The binder covers a mostly helical surface of its target, a MarR-family DNA-binding transcriptional regulator from Alphaproteobacteria. Aromatic and aliphatic side chains form much of this surface, with charged and polar groups along its edges. The binder, a 72-residue miniprotein, lays two helices across it.

Target sequence: MSDREDSQVRLDAGEAEETLGYKLRLAQILAFRGFEQRLTDCGRAPRYLGLLSVIRAHPGQPQSRIAEAVALSRSSFVTILDQLSAEGLIERRPSDFDRRVNGIWLTPQGEALVARLMEEAQRYEAEMTRGMSDEEIACGLRVLQKLIDNLS

Starting binder sequence: QEEEEEEKEEEIRFLQFQLFFLLVIMNQIQEEIEEAIENGADEEEIEELIEEREDYKKIFNYTSRVLAEKRQ

Predicted complex (target, then binder):
Amino acid sequence: MSDREDSQVRLDAGEAEETLGYKLRLAQILAFRGFEQRLTDCGRAPRYLGLLSVIRAHPGQPQSRIAEAVALSRSSFVTILDQLSAEGLIERRPSDFDRRVNGIWLTPQGEALVARLMEEAQRYEAEMTRGMSDEEIACGLRVLQKLIDNLS
Amino acid sequence: QEEEEEEKEEEIRFLQFQLFFLLVIMNQIQEEIEEAIENGADEEEIEELIEEREDYKKIFNYTSRVLAEKRQ
């Protein structure tokens, strides 16, 4: 019994390492943890990147136009915009498209934040894939996409 | 013509990194939800976190569609 239990533990640990599920879990944990560590001095700023990038692509557009494009609820959108404005990342002024409503622009600080966060992402991707060929990366993406398709 | 192709490739790369960022943020929010449940937070606090996660999923879906259109 004891020898069997010791063998079971060692075999299970070794066998688990040869499964896609184990590798997926470990790789995801390490990839996300490593990236988060690069951003520790940024506070909550990384959470803003997605919406800031949408605003950057549509300068001066009315708030309702941007909310509609991303399908955000009005209350969630106003809350996020107020936070962005309080941190000096966006500004509101009458839209060039409809002066009855405010348009949204990134400030120079908002533009700089987007650029810095994207630069960190690019550097991290390069570190994570160091030593991999383009074909290895493409193959990994294809395998992962097939797994996603099978499980969706 | 060569400059237009380089600009398109840069835009695609930019969108890909945005998607990666959004995945990391959604994972962080998911961890906050699980921690809030474990710590016995009230239902309103948990529902607000879930709504935040869903908002970021909507931004992710929008960004993903923009990327798909750029590749065509």
């Amino acid at each position: 019994m004891s020898d069997r239990e010791d063998s079971q533990v060692r075999l299970d640990a070794g066998e688990a390492e040869e499964t896609l599920g184990y590798k997926l879990r470990l790789a995801q944990i390490l990839a996300f943890r490593g990236f988060e560590q690069r951003l520790t001095d940024c506070g909550r700023a990384p959470r803003y990147l997605g919406l800031l990038s949408v605003i950057r692509a549509h300068p001066g557009q009315p708030q309702s136009r941007i909310a509609e494009a991303v399908a955000l609820s009005r209350s969630s959108f106003v809350t996020i915009l107020d936070q962005l404005s309080a941190e000096g990342l966006i500004e509101r002024r009458p839209s060039d498209f409809d002066r009855r409503v405010n348009g949204i622009w990134l400030t120079p600080q908002g533009e700089a934040l987007v650029a810095r966060l994207m630069e960190e992402a690019q550097r991290y991707e390069a570190e994570m894939t160091r030593g991999m060929s383009d074909e290895e990366i493409a193959c990994g993406l294809r395998v992962l996409q097939k797994l996603i398709d099978n499980l969706s | 013509q060569e400059e237009e192709e380089e600009e398109k490739e840069e835009e695609i790369r930019f969108l890909q990194f945005q998607l990666f960022f959004l995945l990391v943020i959604m994972n962080q929010i998911q961890e906050e939800i699980e921690e809030a449940i474990e710590n016995g937070a009230d239902e309103e606090e948990i529902e607000e976190l879930i709504e935040e996660r869903e908002d970021y999923k909507k931004i992710f879906n929008y960004t993903s569609r923009v990327l798909a259109e750029k590749r065509q």

All structures and outcomes here come from a structural model, so they are plausible predictions that no experiment has verified. Each candidate alters the best binder so far, called the reference, and is compared with it. Changes are always in the binder, and the residues they contact belong to the target.

The first candidate has I to E at position 25 and I to H at position 59. I25, in the first helix, rests against target P46 and R47; I59, in the second, meets G50 and L72. With these introduced, predicted affinity falls sharply. The model cannot place the binder with confidence, so there are no new contacts to read. Losing a nonpolar contact from each helix may be the cause, and the starting design stays the reference.

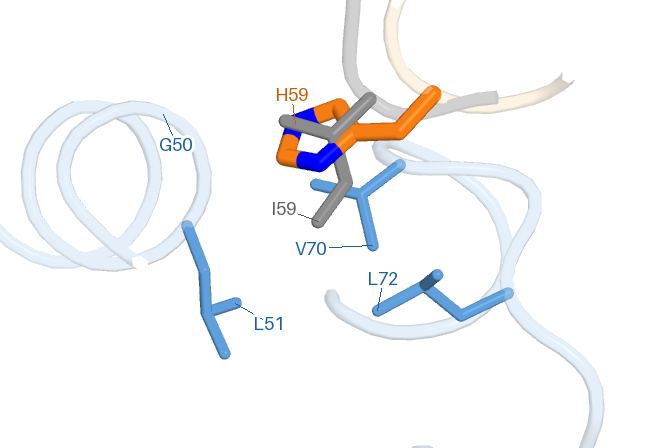
I to H at position 59 near target G50, L51, V70 and L72, with the old side chain gray, the new one orange and target residues blue. Each close-up shows one of several predicted models, with close polar atoms joined by dashes; only those that persist from model to model count as bonds in the text.

Next is D to N at position 55, where the aspartate touches target L72 and hydrogen bonds to S76. The change seems to help predicted binding, and this becomes the reference. N55 keeps L72 but loses the hydrogen bond, while binder L23 gains target F32 and binder R65 bonds to the backbone of A69. A neutral amide probably costs less than a carboxylate to shield from water beside a leucine.

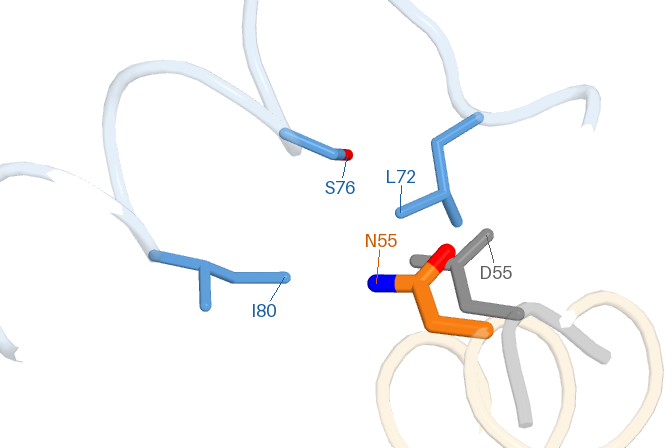
D to N at position 55, with target L72, S76 and I80.

Now take F to I at position 21 with Y to Q at position 56. F21 sits among target F35, L39, P46, L49 and L117, while Y56 lies along R47 and hydrogen bonds to its backbone. The pair is expected to improve binding, and both are carried forward. I21 gives up L39 and P46 but adds A121; Q56 retains only the backbone bond, and binder R65 loses its own. The smaller isoleucine may settle more comfortably into the hydrophobic pocket, though either change could be responsible.

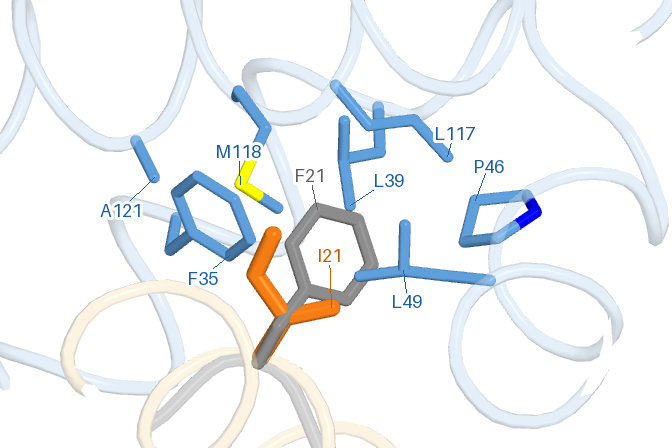
F to I at position 21, among target F35, L39, P46, L49, L117 and A121.

The next candidate combines I to V at position 25, Q to M at position 28 and I to F at position 59. In the reference, I25 touches target P46 and R47, Q28 hydrogen bonds to R47, and I59 touches G50 and L51. If these go ahead, the reference is predicted to be roughly matched, so it stays. V25 keeps its partners, M28 lies against E36, L39 and T40, and F59 adds V70 and L72. More contact evidently need not mean a better design.

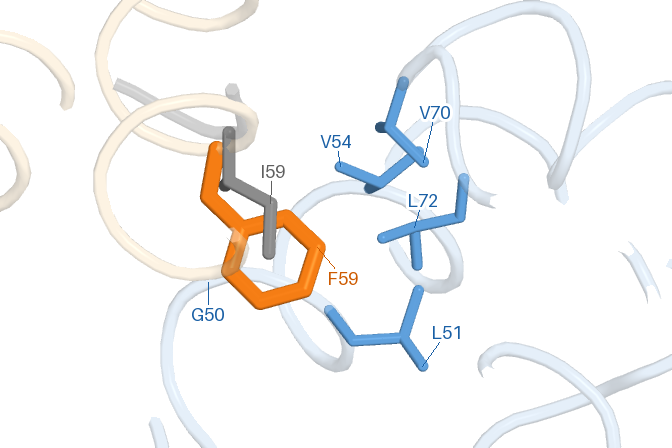
I to F at position 59, with target G50, L51, V54, V70 and L72.

Here Q to K at position 28 is evaluated alone, replacing the glutamine that bonds to target R47. The result is modelled to bind about as tightly as the reference and is set aside. K28 leans on E36 without forming a salt bridge, which suggests that the bond to R47 is dispensable.

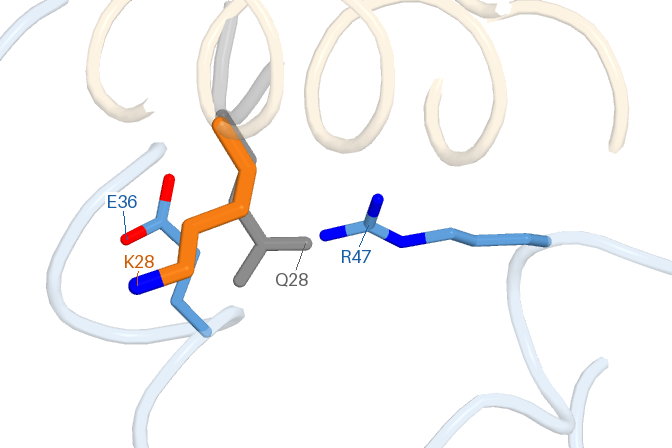
Q to K at position 28, near target E36 and R47.

N to D at position 27 comes with Q to M at position 28. N27 touches target F32, and Q28 bonds to R47. The computed outcome is a wash, and neither is kept. D27 still meets F32 but brings negative charge near E36, which M28 now touches. Any repulsion appears small or offset.

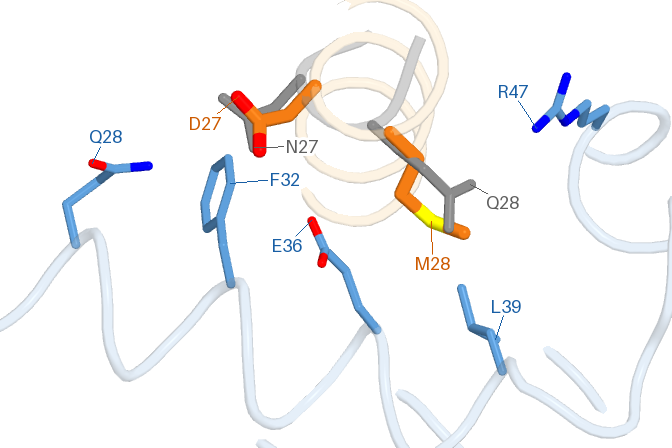
N to D at position 27 and Q to M at position 28, with target F32, E36, L39 and R47.

Consider R to Q at position 13 and E to M at position 51. R13 has no lasting partner, and E51 hydrogen bonds to target S76. With both introduced, predicted affinity holds steady and the reference stands. Q13 stays free and M51 only grazes S76, so this bond too seems to contribute little.

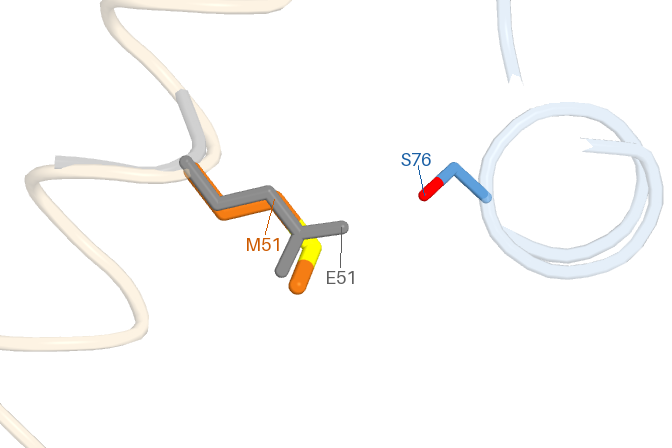
E to M at position 51, beside target S76.

Another candidate pairs E to F at position 31 with Y to I at position 62. E31 forms a salt bridge with target R33 but also lies near the like-charged E36. Y62 covers V54, A69 and V70 and hydrogen bonds to H58. The changes seem to hurt predicted binding and are dropped. F31 finds no stable partner, and I62 keeps only V70. Lost coverage, the lost salt bridge or both could explain the decline.

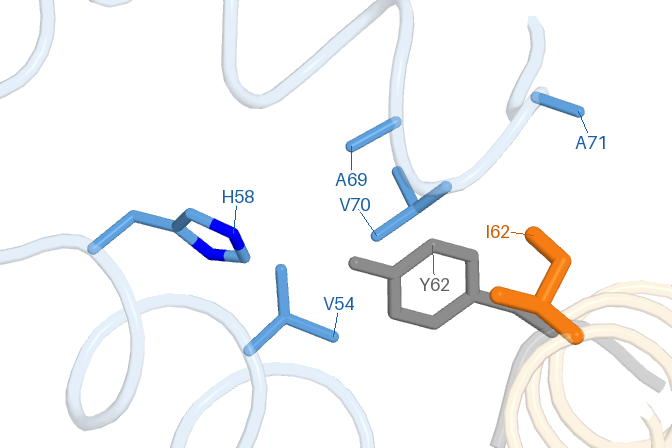
Y to I at position 62, with target V54, H58, A69 and V70.

Next come I to W at position 21 and N to L at position 55. I21 occupies the pocket of target F35, L49, L117 and A121, and N55 touches L72. Together they are expected to weaken binding greatly, and neither is kept. W21 adds L39 and L55 adds I80, but binder L23 loses F32 and binder Q28 loses R47. The bulky indole may shift the first helix, although the leucine could share the blame.

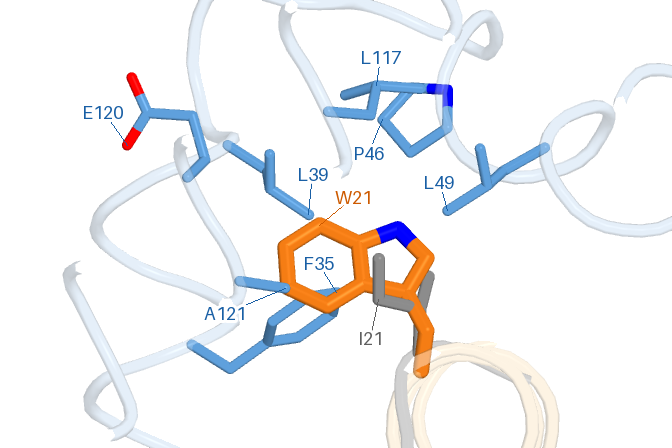
I to W at position 21, among target F35, L39, L49, L117 and A121.

This candidate has R to I at position 13, F to V at position 17 and E to L at position 31. R13 is free, F17 lies against target A121, Q122 and E125, and E31 pairs with R33. If these go ahead, the reference should be about equalled in predicted binding, so it remains. I13 brushes Q122, V17 touches M118 instead of the ring's partners, and L31 has no steady contact. Neither the ring nor the salt bridge looks essential.

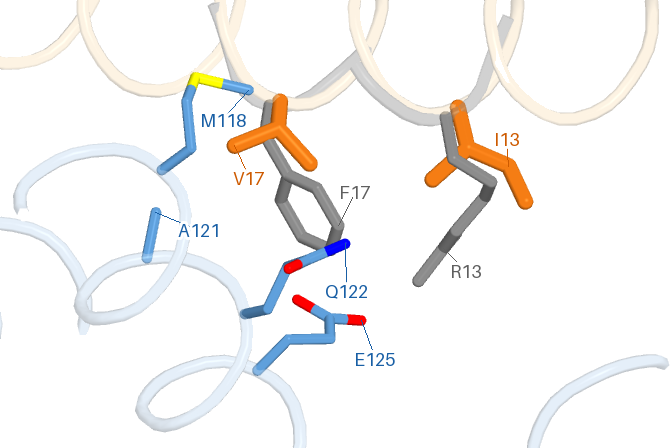
F to V at position 17 and R to I at position 13, with target M118, A121, Q122 and E125.

I to E at position 21 is evaluated by itself, in the pocket of target F35, L49, L117 and A121. The resulting binder is predicted to be looser than the reference and is discarded. E21 holds F35 and L49 but loses L117 and A121. A carboxylate among nonpolar side chains probably sheds water without finding a compensating partner.

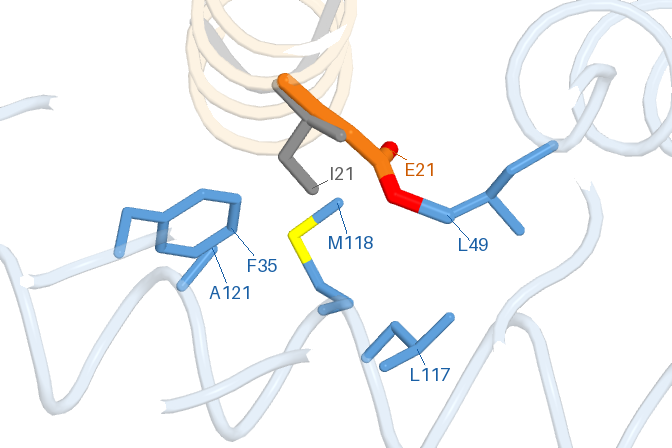
E replacing I at position 21, near target F35, L49, L117 and A121.

Now L to Y at position 22 joins E to L at position 32 and N to L at position 55. L22 grazes target G50, E32 forms a salt bridge with R47, and N55 touches L72. Against the reference, the computed outcome is a loss, and all are dropped. Y22 meets L49 and G50 and L55 adds I80, but L32 hardly reaches R47, and binder I21 slips off L117. The added nonpolar contact may not repay the broken salt bridge and disturbed pocket.

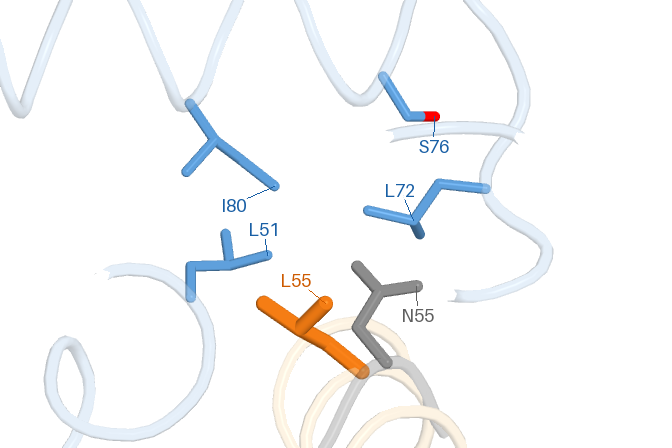
N to L at position 55, with target L51, L72, S76 and I80.

Take F to H at position 17, I to Y at position 25 and N to V at position 55. F17 touches target A121, Q122 and E125, I25 touches P46 and R47, and N55 touches L72. With these introduced, predicted affinity falls, and the reference is unchanged. H17 trades E125 for M118, Y25 adds F35 and E36, and V55 adds I80. The contacts do not explain the loss, though each candidate with a hydrophobic residue at position 55 has fared worse.

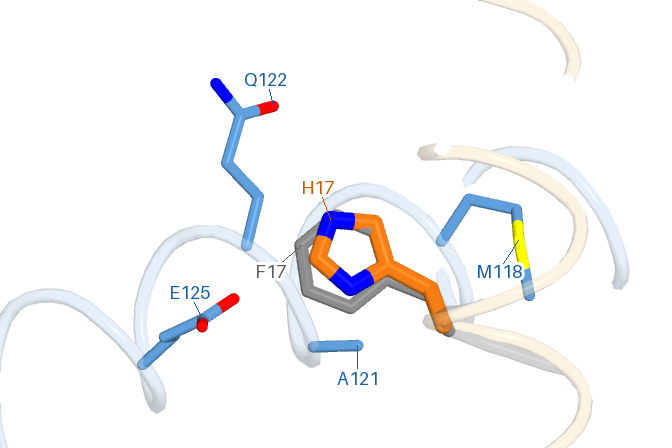
F to H at position 17, near target M118, A121, Q122 and E125.

The following candidate has F to N at position 17, Q to V at position 18 and Q to M at position 28. F17 meets target A121, Q122 and E125, Q18 meets S53 and M118, and Q28 bonds to R47. The changes seem to help predicted binding, and this becomes the reference. N17 touches M118 and A121, V18 keeps the glutamine's partners, and M28 rests on E36 and L39. Binder F14, L22 and V24 gain contact with target S53, G50 and L39, respectively. Smaller side chains at 17 and 18 may let the helix seat more closely, but no change is isolated.

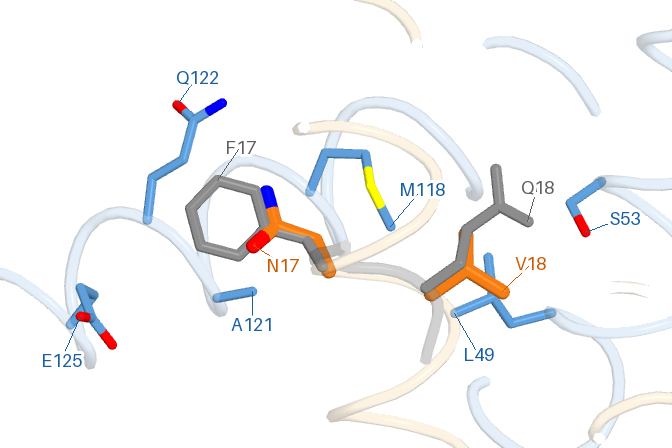
F to N at position 17 and Q to V at position 18, with target L49, S53, M118 and A121.

Then come N to Q at position 17, I to L at position 59 and Y to L at position 62. N17 touches target M118 and A121, I59 touches G50, L51 and V70, and Y62 spans V54, H58, A69 and V70. These are expected to leave binding much as it is, and are not adopted. Q17 keeps its partners, L59 loses L51, and L62 holds only V70. Isoleucine at 62 had that same contact, so reduced coverage alone is unlikely to explain the earlier decline.

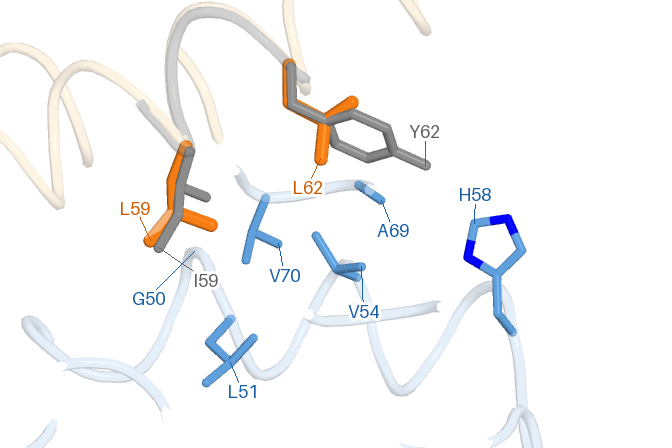
I to L at position 59 and Y to L at position 62, with target G50, L51, V54, H58, A69 and V70.

Q to S at position 1 alters the binder's N-terminus, which has no steady contact with the target. If it goes ahead, the model predicts a match for the reference, which is retained. S1 is equally detached, the likely reason nothing shifts.

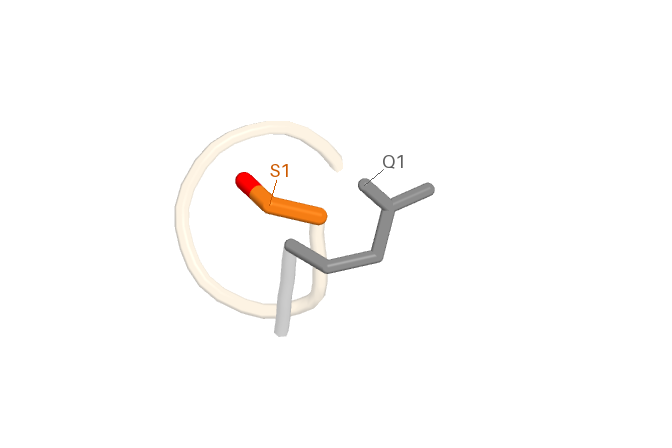
Q to S at position 1, with no target residue close enough to draw.

M to I at position 28 is evaluated with Q to W at position 56. M28 touches target E36 and L39, and Q56 bonds to the backbone of R47. The result is predicted to bind about as tightly as the reference, so neither is kept. I28 loses L39, while W56 exchanges the bond for contact with R47 and I80. Both positions seem tolerant, or the effects cancel.

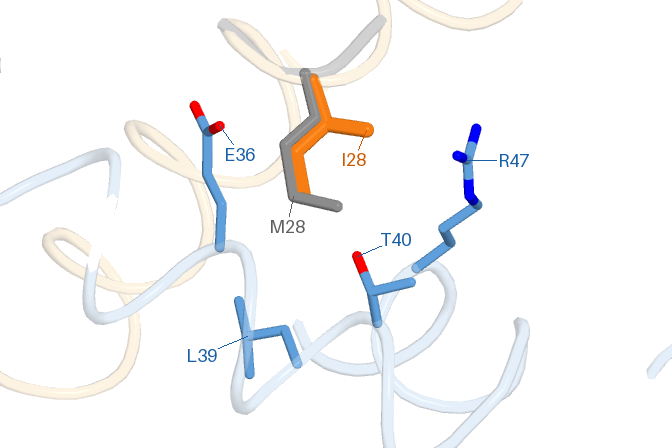
M to I at position 28, with target E36, L39, T40 and R47.

E to D at position 31 shortens an acid that sits near target E36. The computed outcome is a wash, and the reference stays. D31 remains close to the same negative charge, so the electrostatics probably change little.

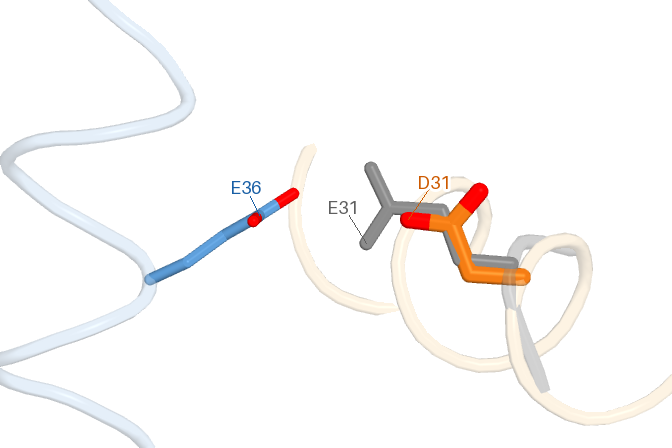
E to D at position 31, beside target E36.

The best design overall is therefore the current reference, carrying N17, V18, I21, M28, N55 and Q56. It is predicted to bind far better than the start, with a confidently modelled interface.

Final binder sequence: QEEEEEEKEEEIRFLQNVLFILLVIMNMIQEEIEEAIENGADEEEIEELIEERENQKKIFNYTSRVLAEKRQ

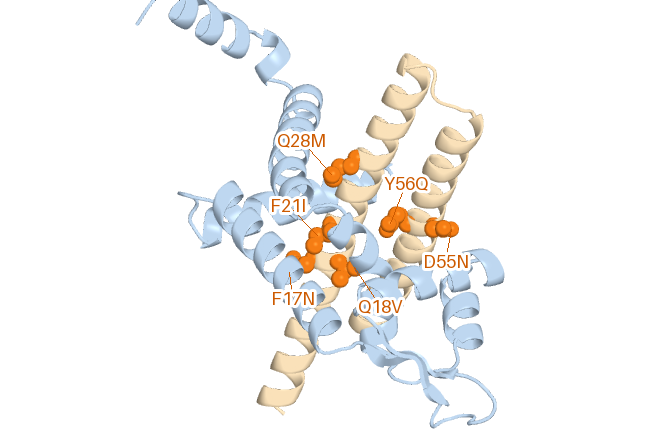
The final complex, with the target pale blue, the binder pale orange and side chains that differ from the start as orange spheres.

For this target, the predictions favor a nonpolar face on the first helix. Binder position 21 suits a medium aliphatic side chain in the pocket of target F35, L49, L117 and A121. Around it, binder F14, F20 and V24 cover target V114, M118, F32 and F35, although those binder positions were never varied. Compact residues at 17 and 18 and isoleucine or valine at 25 fit well, while 28 accepts varied chemistry.

On the second helix, the predictions favor neutral, polar asparagine at 55 beside target L72, and a hydrophobic residue at 59 over G50. Tyrosine at 62 gives broad coverage, though leucine was tolerated alongside other changes. Binder E32 and E52 complement target R47 and R44 and seem worth keeping.

The clearest things to avoid are negative charges at 21 and 55. Tryptophan at 21, glutamate or tyrosine at 25, histidine at 59 and hydrophobic residues at 55 also appear in poorer candidates, but only in combination. Throughout, the predictions appear to reward a well-matched side chain more than one that simply touches more of the target.